Client: Which surface of the target does this nanobody cover? The target is a nuclear transport factor 2 family protein from Streptomyces.

Target sequence: MNIQEIAETWVDAYNRQDTERYHALYSDNPEVIADRFGIRIRGKQANRELISTYLAVLPDGRMTVKSLIPGDHLVAMEVDFVGTVAPGFGKLPGLPDPGQRFSAELCVVLEFHDGLICRERDYSDLPH

Starting nanobody: QVKLEESGGGSVQAGGSLRLSCAASGHIPGIVSWGWFRQVPGKEREGVARIDALGIMIWYADSVRDRFTISQDNAKNTVYLQMNSLKLEDTAIYYCTLLLQEPGRPAKFYDVWGQGTQVTVSS

Structure prediction before any mutation:
């Protein structure tokens, strides 16, 4: 698959909660930066724990790609994200109260090495 | 098959401290987060604190903020709740909870709950 197809697969795997397929798209030591949540992590296991948290906090979370801009070794996507905050977590930074609907526009930048995601940078329009 | 064992509950005078522990045993799949809840008889169970497996998403109820500290040791499959400056209104049964993930399409998430430990604060 080319990197555009891999980026589209990344979205589809998230939306299906297919964590095996999702994590297979990443290299062995990826970096993930999501400044909205104060997140900077490295490593495949840390990323598994991060994604498990997102899926648990927003179990109906869904990404819709609005635009996709391919480069030589990266893909940038504008993504609409919607979901409902799970009731078991209490008030979380950057999210509404549990049980409330959440939506955001995101810019997701996936960087590739040898056909695998080596870095992910997530930007949002939400205040910190 | 995962079992949670709480410890550290008991009686203490107001202004005192207690440290709760909760250890998971059995076949433990992927840990997502640990939590502490409490329940006063006749009232709904309320969340007290939660920490994710990475220790970067930490939440406290406003009523315990700055007095309670949640921490974890995932190598020991254990979560802690340090409770300082205890008040009469902190009297409750405290439950630990563990949110787990098993692989799948979709991934499967489920909670495990402890049986609870009594904390009693007296004047």

Consultant: The modelled site spans helical faces, a short stretch of strand and neighbouring loops, with both polar and hydrophobic side chains. All structures and outcomes here are computed predictions, plausible but untested by experiment. Residues are numbered sequentially along each chain, with no antibody numbering scheme.

Client: What does Met57Phe, in the nanobody's CDR2, do?

Consultant: This candidate ranks higher than the starting design. The start has no reliably placed binding mode, so there are no old contacts to compare. Phe57 rests against the target's Ile39, Thr53 and Tyr54, and a rigid ring may settle on that largely nonpolar patch better than flexible methionine. The candidate becomes the parent, the best design so far, on which further edits are made.

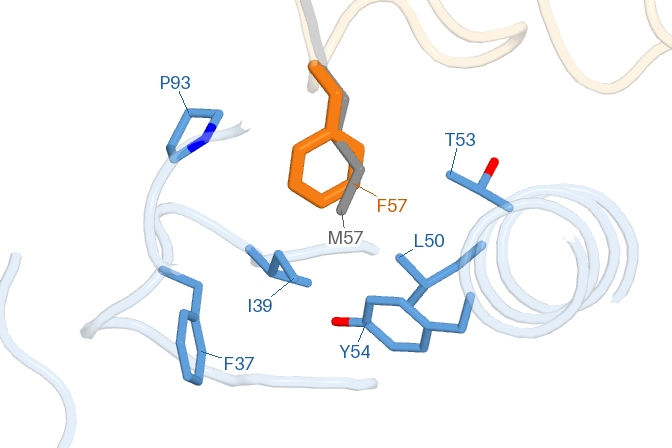
Met57Phe is shown near target Ile39, Thr53 and Tyr54, with the old side chain gray, the new one orange and target residues blue. Dashes in these pictures mark polar contacts in a single prediction; only those that persist from model to model count as bonds in the text.

Client: What about Ile56Leu in CDR2 together with Arg105Gly in CDR3?

Consultant: The pair is expected to enhance affinity, and both edits carry forward. Leu56 lies against the target's Ile39, as isoleucine does. Arg105 has a salt bridge to target Asp18, whereas Gly105 only grazes Gln17, Asp18 and Thr19, and the binder's Pro106 loses its packing on Gln17. Those losses don't explain a gain. Glycine may let the loop relax, or leucine may fit better, but neither edit can be credited alone.

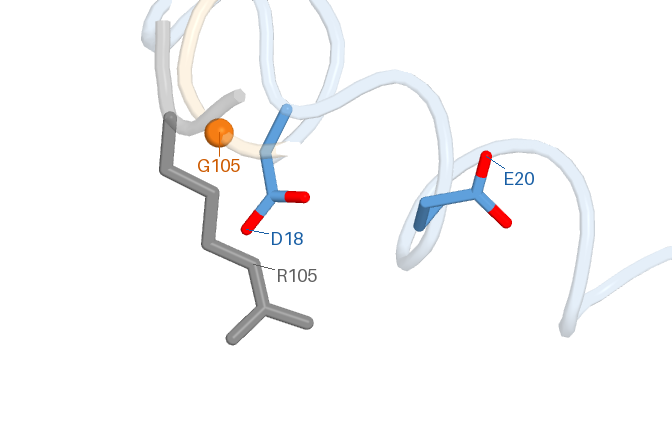
Arg105Gly is shown with target Asp18 and Glu20.

Client: And Leu99Val, in CDR3?

Consultant: It ranks far lower, so leucine stays. In the parent, Leu99 leans on Phe89 in a target loop; with valine, the model cannot place the binder with confidence. Valine is hydrophobic too, but it is shorter and branches close to the backbone, so reach and shape probably matter here.

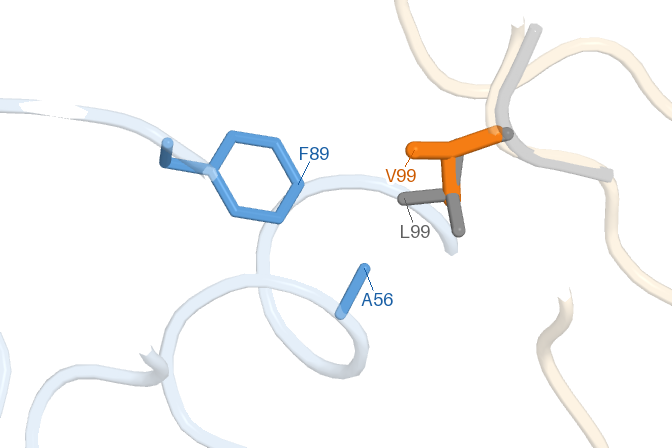
Leu99Val is shown with target Ala56 and Phe89.

Client: How does Ser33Phe in CDR1 fare?

Consultant: Higher than the parent, which it replaces. Serine hardly reaches the target's Phe89, while the new ring nestles against Thr53, Val57 and Phe89. It seems to fill a hydrophobic space between a target helix and that loop. In CDR2, the binder's Asp52 also gains contact with Thr53, and its Phe57 with Leu92.

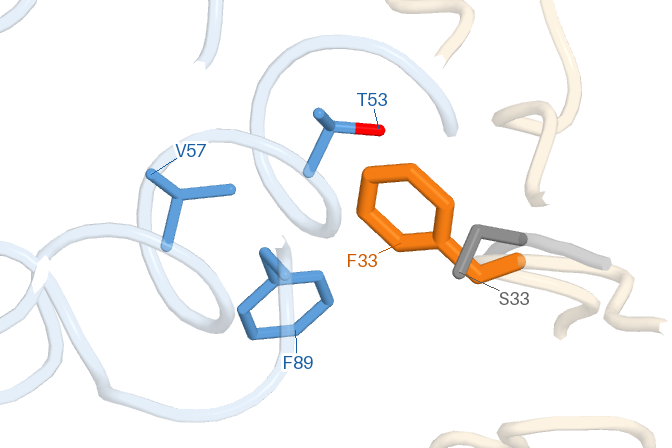
Ser33Phe is shown with target Thr53, Val57 and Phe89.

Client: Suppose CDR3 takes both Leu99Asp and Pro106Phe.

Consultant: That is expected to reduce affinity sharply, and neither is kept. Asp99 only brushes the target's Phe89, where leucine sits snugly. Phe106 lies on target Gln17 and Asp18, where proline just skims Arg16 and Gln17, and the binder's Asp52 gains a hydrogen bond to Thr53. A short, charged side chain beside an aromatic ring is a plausible culprit, consistent with the valine result, but losing proline's rigidity could also contribute.

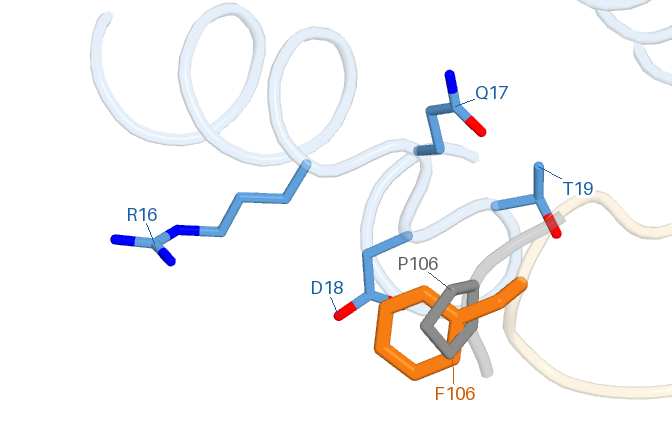
Pro106Phe is shown with target Arg16, Gln17, Asp18 and Thr19.

Client: What happens with Phe57Ile, back in CDR2?

Consultant: The candidate ranks lower, and Phe57 remains. The ring touches both Thr53 and Leu92 of the target, while isoleucine keeps only Leu92. The binder's Trp59 picks up contact with Leu92, evidently without compensating. Since phenylalanine outranks both methionine and isoleucine, a broad aromatic face seems to suit this spot.

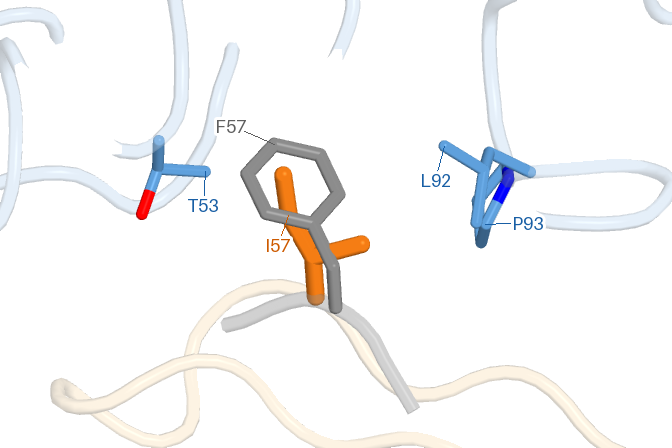
Phe57Ile is shown with target Thr53, Leu92 and Pro93.

Client: And Phe33Leu in CDR1?

Consultant: Predicted affinity falls, so the parent stands. Leucine still meets the target's Phe89 but gives up Thr53 and Val57. The binder's Asp52 also comes away from Thr53, and Leu99 from Phe89. Both serine and leucine may be too small to span this space and support the neighbouring contacts.

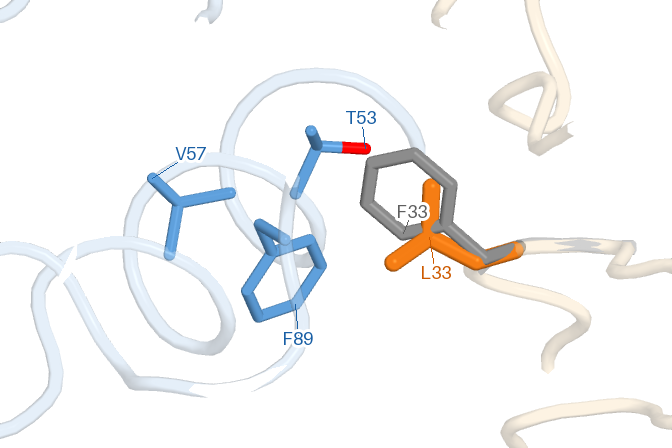
Phe33Leu is shown with target Thr53, Val57 and Phe89.

Client: What does Gln101Leu do in CDR3?

Consultant: The ranking is essentially unchanged, and glutamine is retained. Gln101 hydrogen-bonds to the target's Thr19 and Ser52, which leucine only grazes. Those bonds may bring little net benefit, since polar groups must give up water to form them.

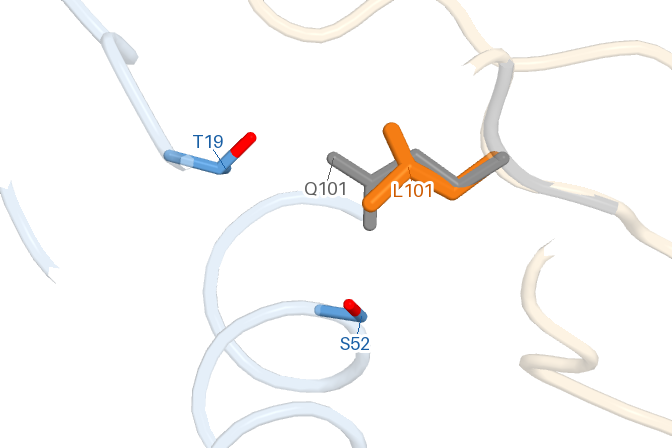
Gln101Leu is shown with target Thr19 and Ser52.

Client: How about Phe109Leu, further along CDR3?

Consultant: It ranks much lower and is dropped. Phe109 covers Leu55 and Ala56 on a target helix, but leucine reaches only Ala56. The backbone hydrogen bond between the binder's Ala107 and target Gln17 also disappears. The ring may therefore both cover nonpolar surface and hold CDR3 in position.

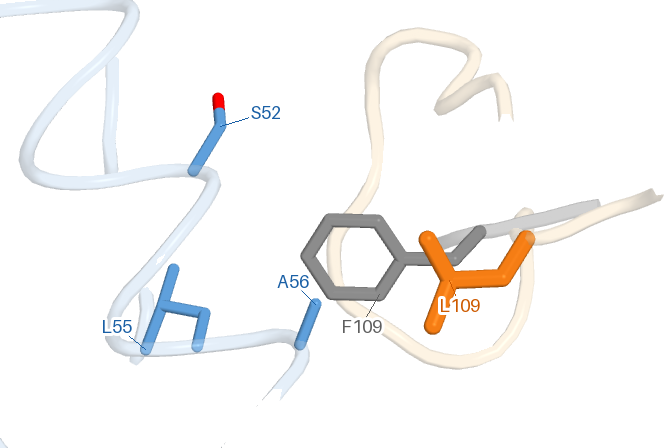
Phe109Leu is shown with target Ser52, Leu55 and Ala56.

Client: What if Gly104Ala is combined with Phe109Tyr, both in CDR3?

Consultant: A large drop in affinity is predicted, so neither carries forward. Gly104 lightly touches the target's Glu20, while alanine has no lasting contact. Tyr109 keeps Leu55 and Ala56 and adds hydrogen bonds to the backbone of target Ser52 and Ala56, so the contacts don't account for the drop. Alanine might strain a turn that needs glycine, or the hydroxyl might be costly to bury; the pair cannot tell us which.

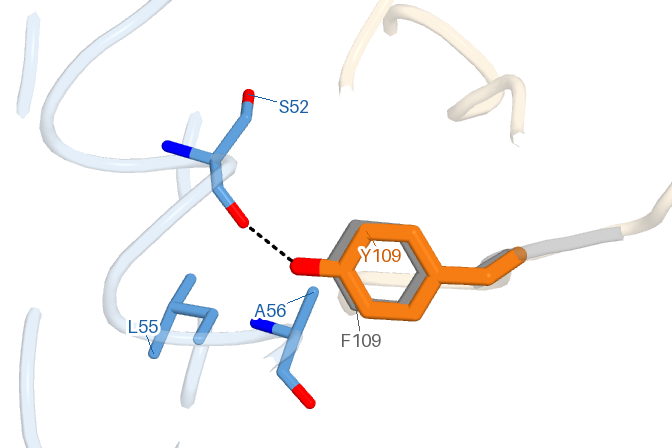
Phe109Tyr is shown with target Ser52, Leu55 and Ala56.

Client: What about Ile31Val in CDR1?

Consultant: It ranks about level with the parent and is not adopted. Either side chain makes only glancing contact with the target's Glu49, an unpromising partner for a hydrocarbon. Elsewhere, the binder's Trp59 gains contact with Phe89 while its Asp52 loses Thr53.

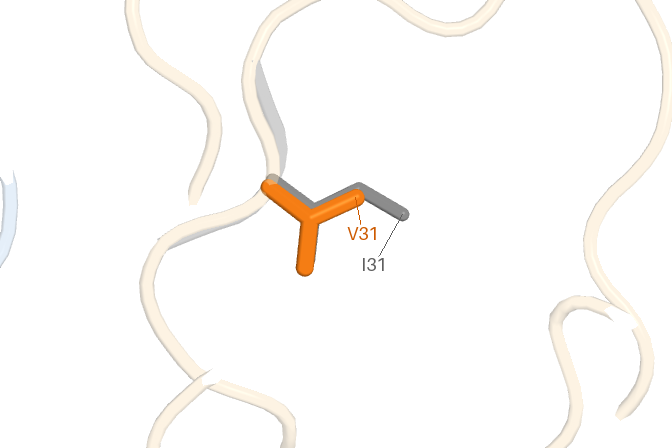
Ile31Val is shown, with no target residue near enough to be drawn.

Client: And Ile31Arg at the same position?

Consultant: This edit is expected to enhance affinity and gives a new parent. Where isoleucine scarcely meets the target's Glu49, arginine forms a salt bridge with it. Length and positive charge, which isoleucine and valine both lack, probably explain the gain. The binder's Phe57 also adds contact with target Leu95, and Phe109 with Ser52.

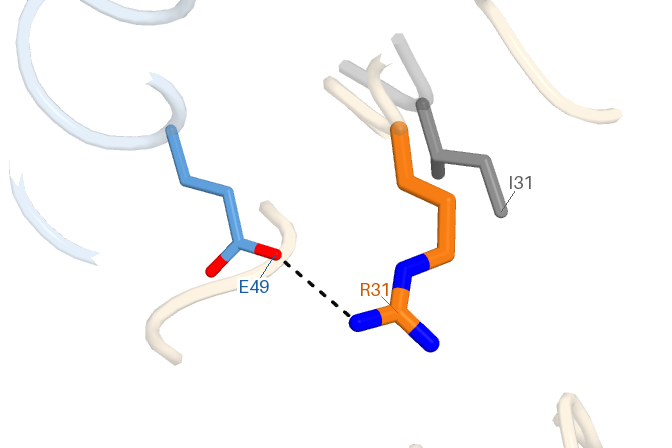
Ile31Arg is shown with target Glu49.

Client: Does Gly30Asn, next door in CDR1, change anything?

Consultant: The candidate ranks much the same, so glycine stays. Gly30 has no persistent target contact, while asparagine rests against target Arg48, and the binder's Gln101 gains packing on Ser52. Extra contact at what appears to be the rim need not improve a design.

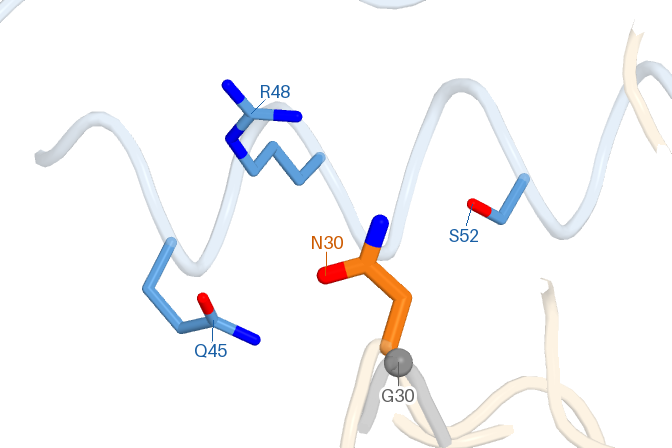
Gly30Asn is shown with target Gln45, Arg48 and Ser52.

Client: And Pro29Gly, also in CDR1?

Consultant: No real change in affinity is expected, and the parent keeps proline. Neither residue steadily touches the target, and the loop seems to tolerate the added flexibility.

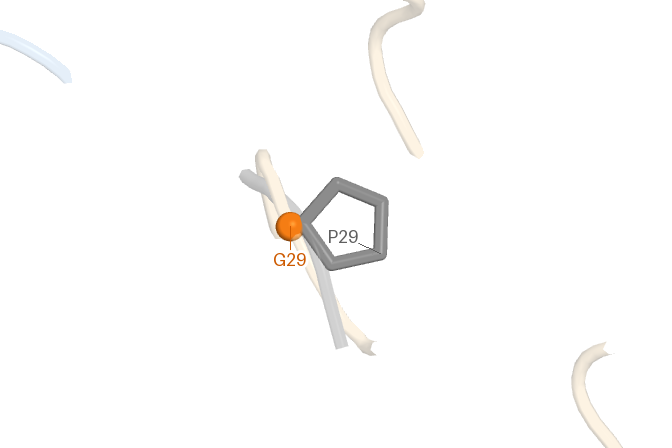
Pro29Gly is shown, with no target residue close enough to appear.

Client: What does Arg50Met do in CDR2?

Consultant: It falls far lower in the ranking, so arginine is kept. Arg50 hydrogen-bonds to the backbone of the target's Gly88 and lies against Phe89. Methionine, whose side chain cannot donate that bond, holds neither contact. The binder's Phe57 also loses Leu92 and Leu95, and its Asp52 loses Thr53, suggesting that arginine secures the target loop against CDR2.

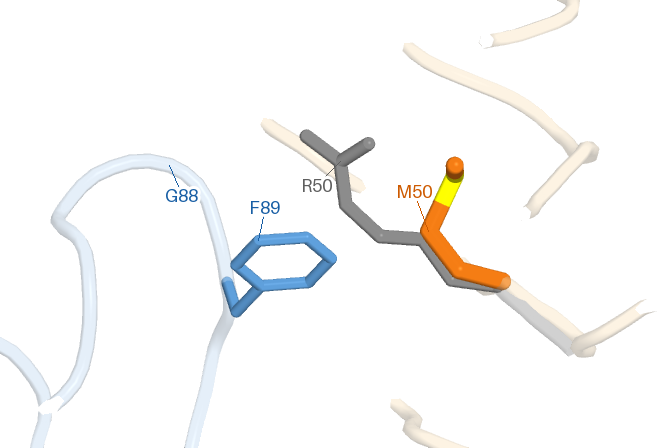
Arg50Met is shown with target Gly88 and Phe89.

Client: How does Trp34Met, in CDR1, turn out?

Consultant: It ranks lower and is set aside. Neither side chain has a steady target contact, yet the binder's Arg31 loses its salt bridge to Glu49 and Phe109 loses Ser52. New contacts, from binder Phe57 to target Phe37 and from Ala107 to Leu55, don't make up for that. Tryptophan probably supports CDR1 from within the nanobody.

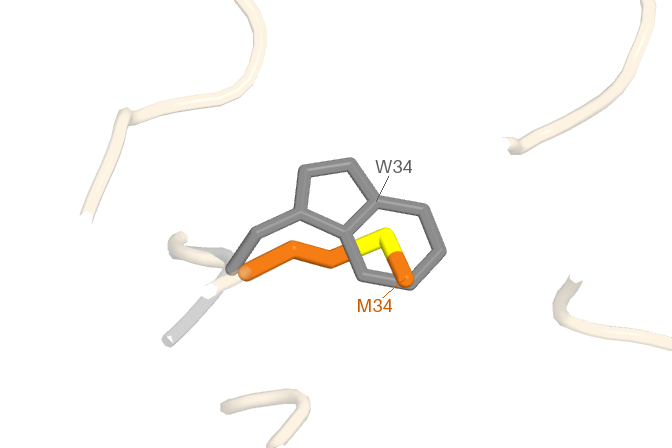
Trp34Met is shown, with no target residue within drawing range.

Client: Which design is best overall?

Consultant: The parent carrying Ile31Arg, Ser33Phe, Ile56Leu, Met57Phe and Arg105Gly. It ranks far higher than the start, and its interface is predicted with confidence.

Final sequence: QVKLEESGGGSVQAGGSLRLSCAASGHIPGRVFWGWFRQVPGKEREGVARIDALGLFIWYADSVRDRFTISQDNAKNTVYLQMNSLKLEDTAIYYCTLLLQEPGGPAKFYDVWGQGTQVTVSS

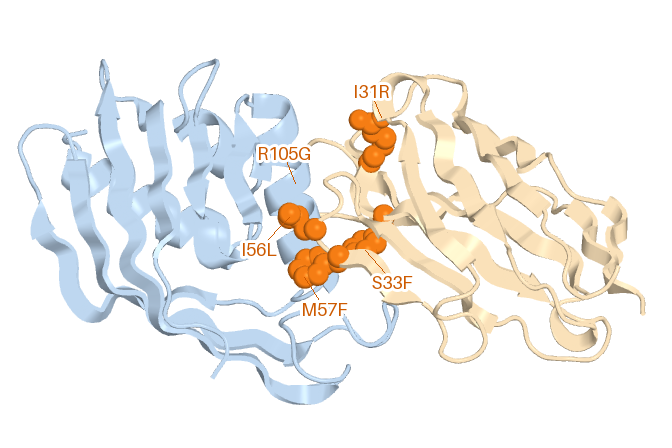
The whole final complex is shown with the target pale blue, the binder pale orange and the side chains that differ from the start as orange spheres.

Client: So what does this target want from a binder?

Consultant: The predictions favor a hydrophobic centre built on aromatic rings. The binder's Phe33 meets target Val57 and Phe89, Phe57 meets Thr53, Leu92 and Leu95, and Phe109 covers Ser52, Leu55 and Ala56. Binder position 99 favors leucine against Phe89. Around that centre, the favored polar contacts come from arginines: Arg50 to the backbone of target Gly88, and Arg31 to Glu49.

Other contacts are modelled, though their individual worth is untested: binder Leu54 on target Ala46, Glu49 and Leu50, Leu56 on Ile39, Trp59 on Gly90 and Lys91, and the backbone bond from Ala107 to Gln17. Binder positions 29, 30 and 101 tolerate the substitutions tried.

The predictions argue against swapping those central rings for aliphatic side chains, shortening Leu99, removing Arg50's polar head or replacing the seemingly structural Trp34. They also disfavor Leu99Asp with Pro106Phe, and Gly104Ala with Phe109Tyr, although both pairs add hydrogen bonds. What they favor most consistently is side chains that fill the nonpolar surface around the target's Phe89 and the adjacent helix.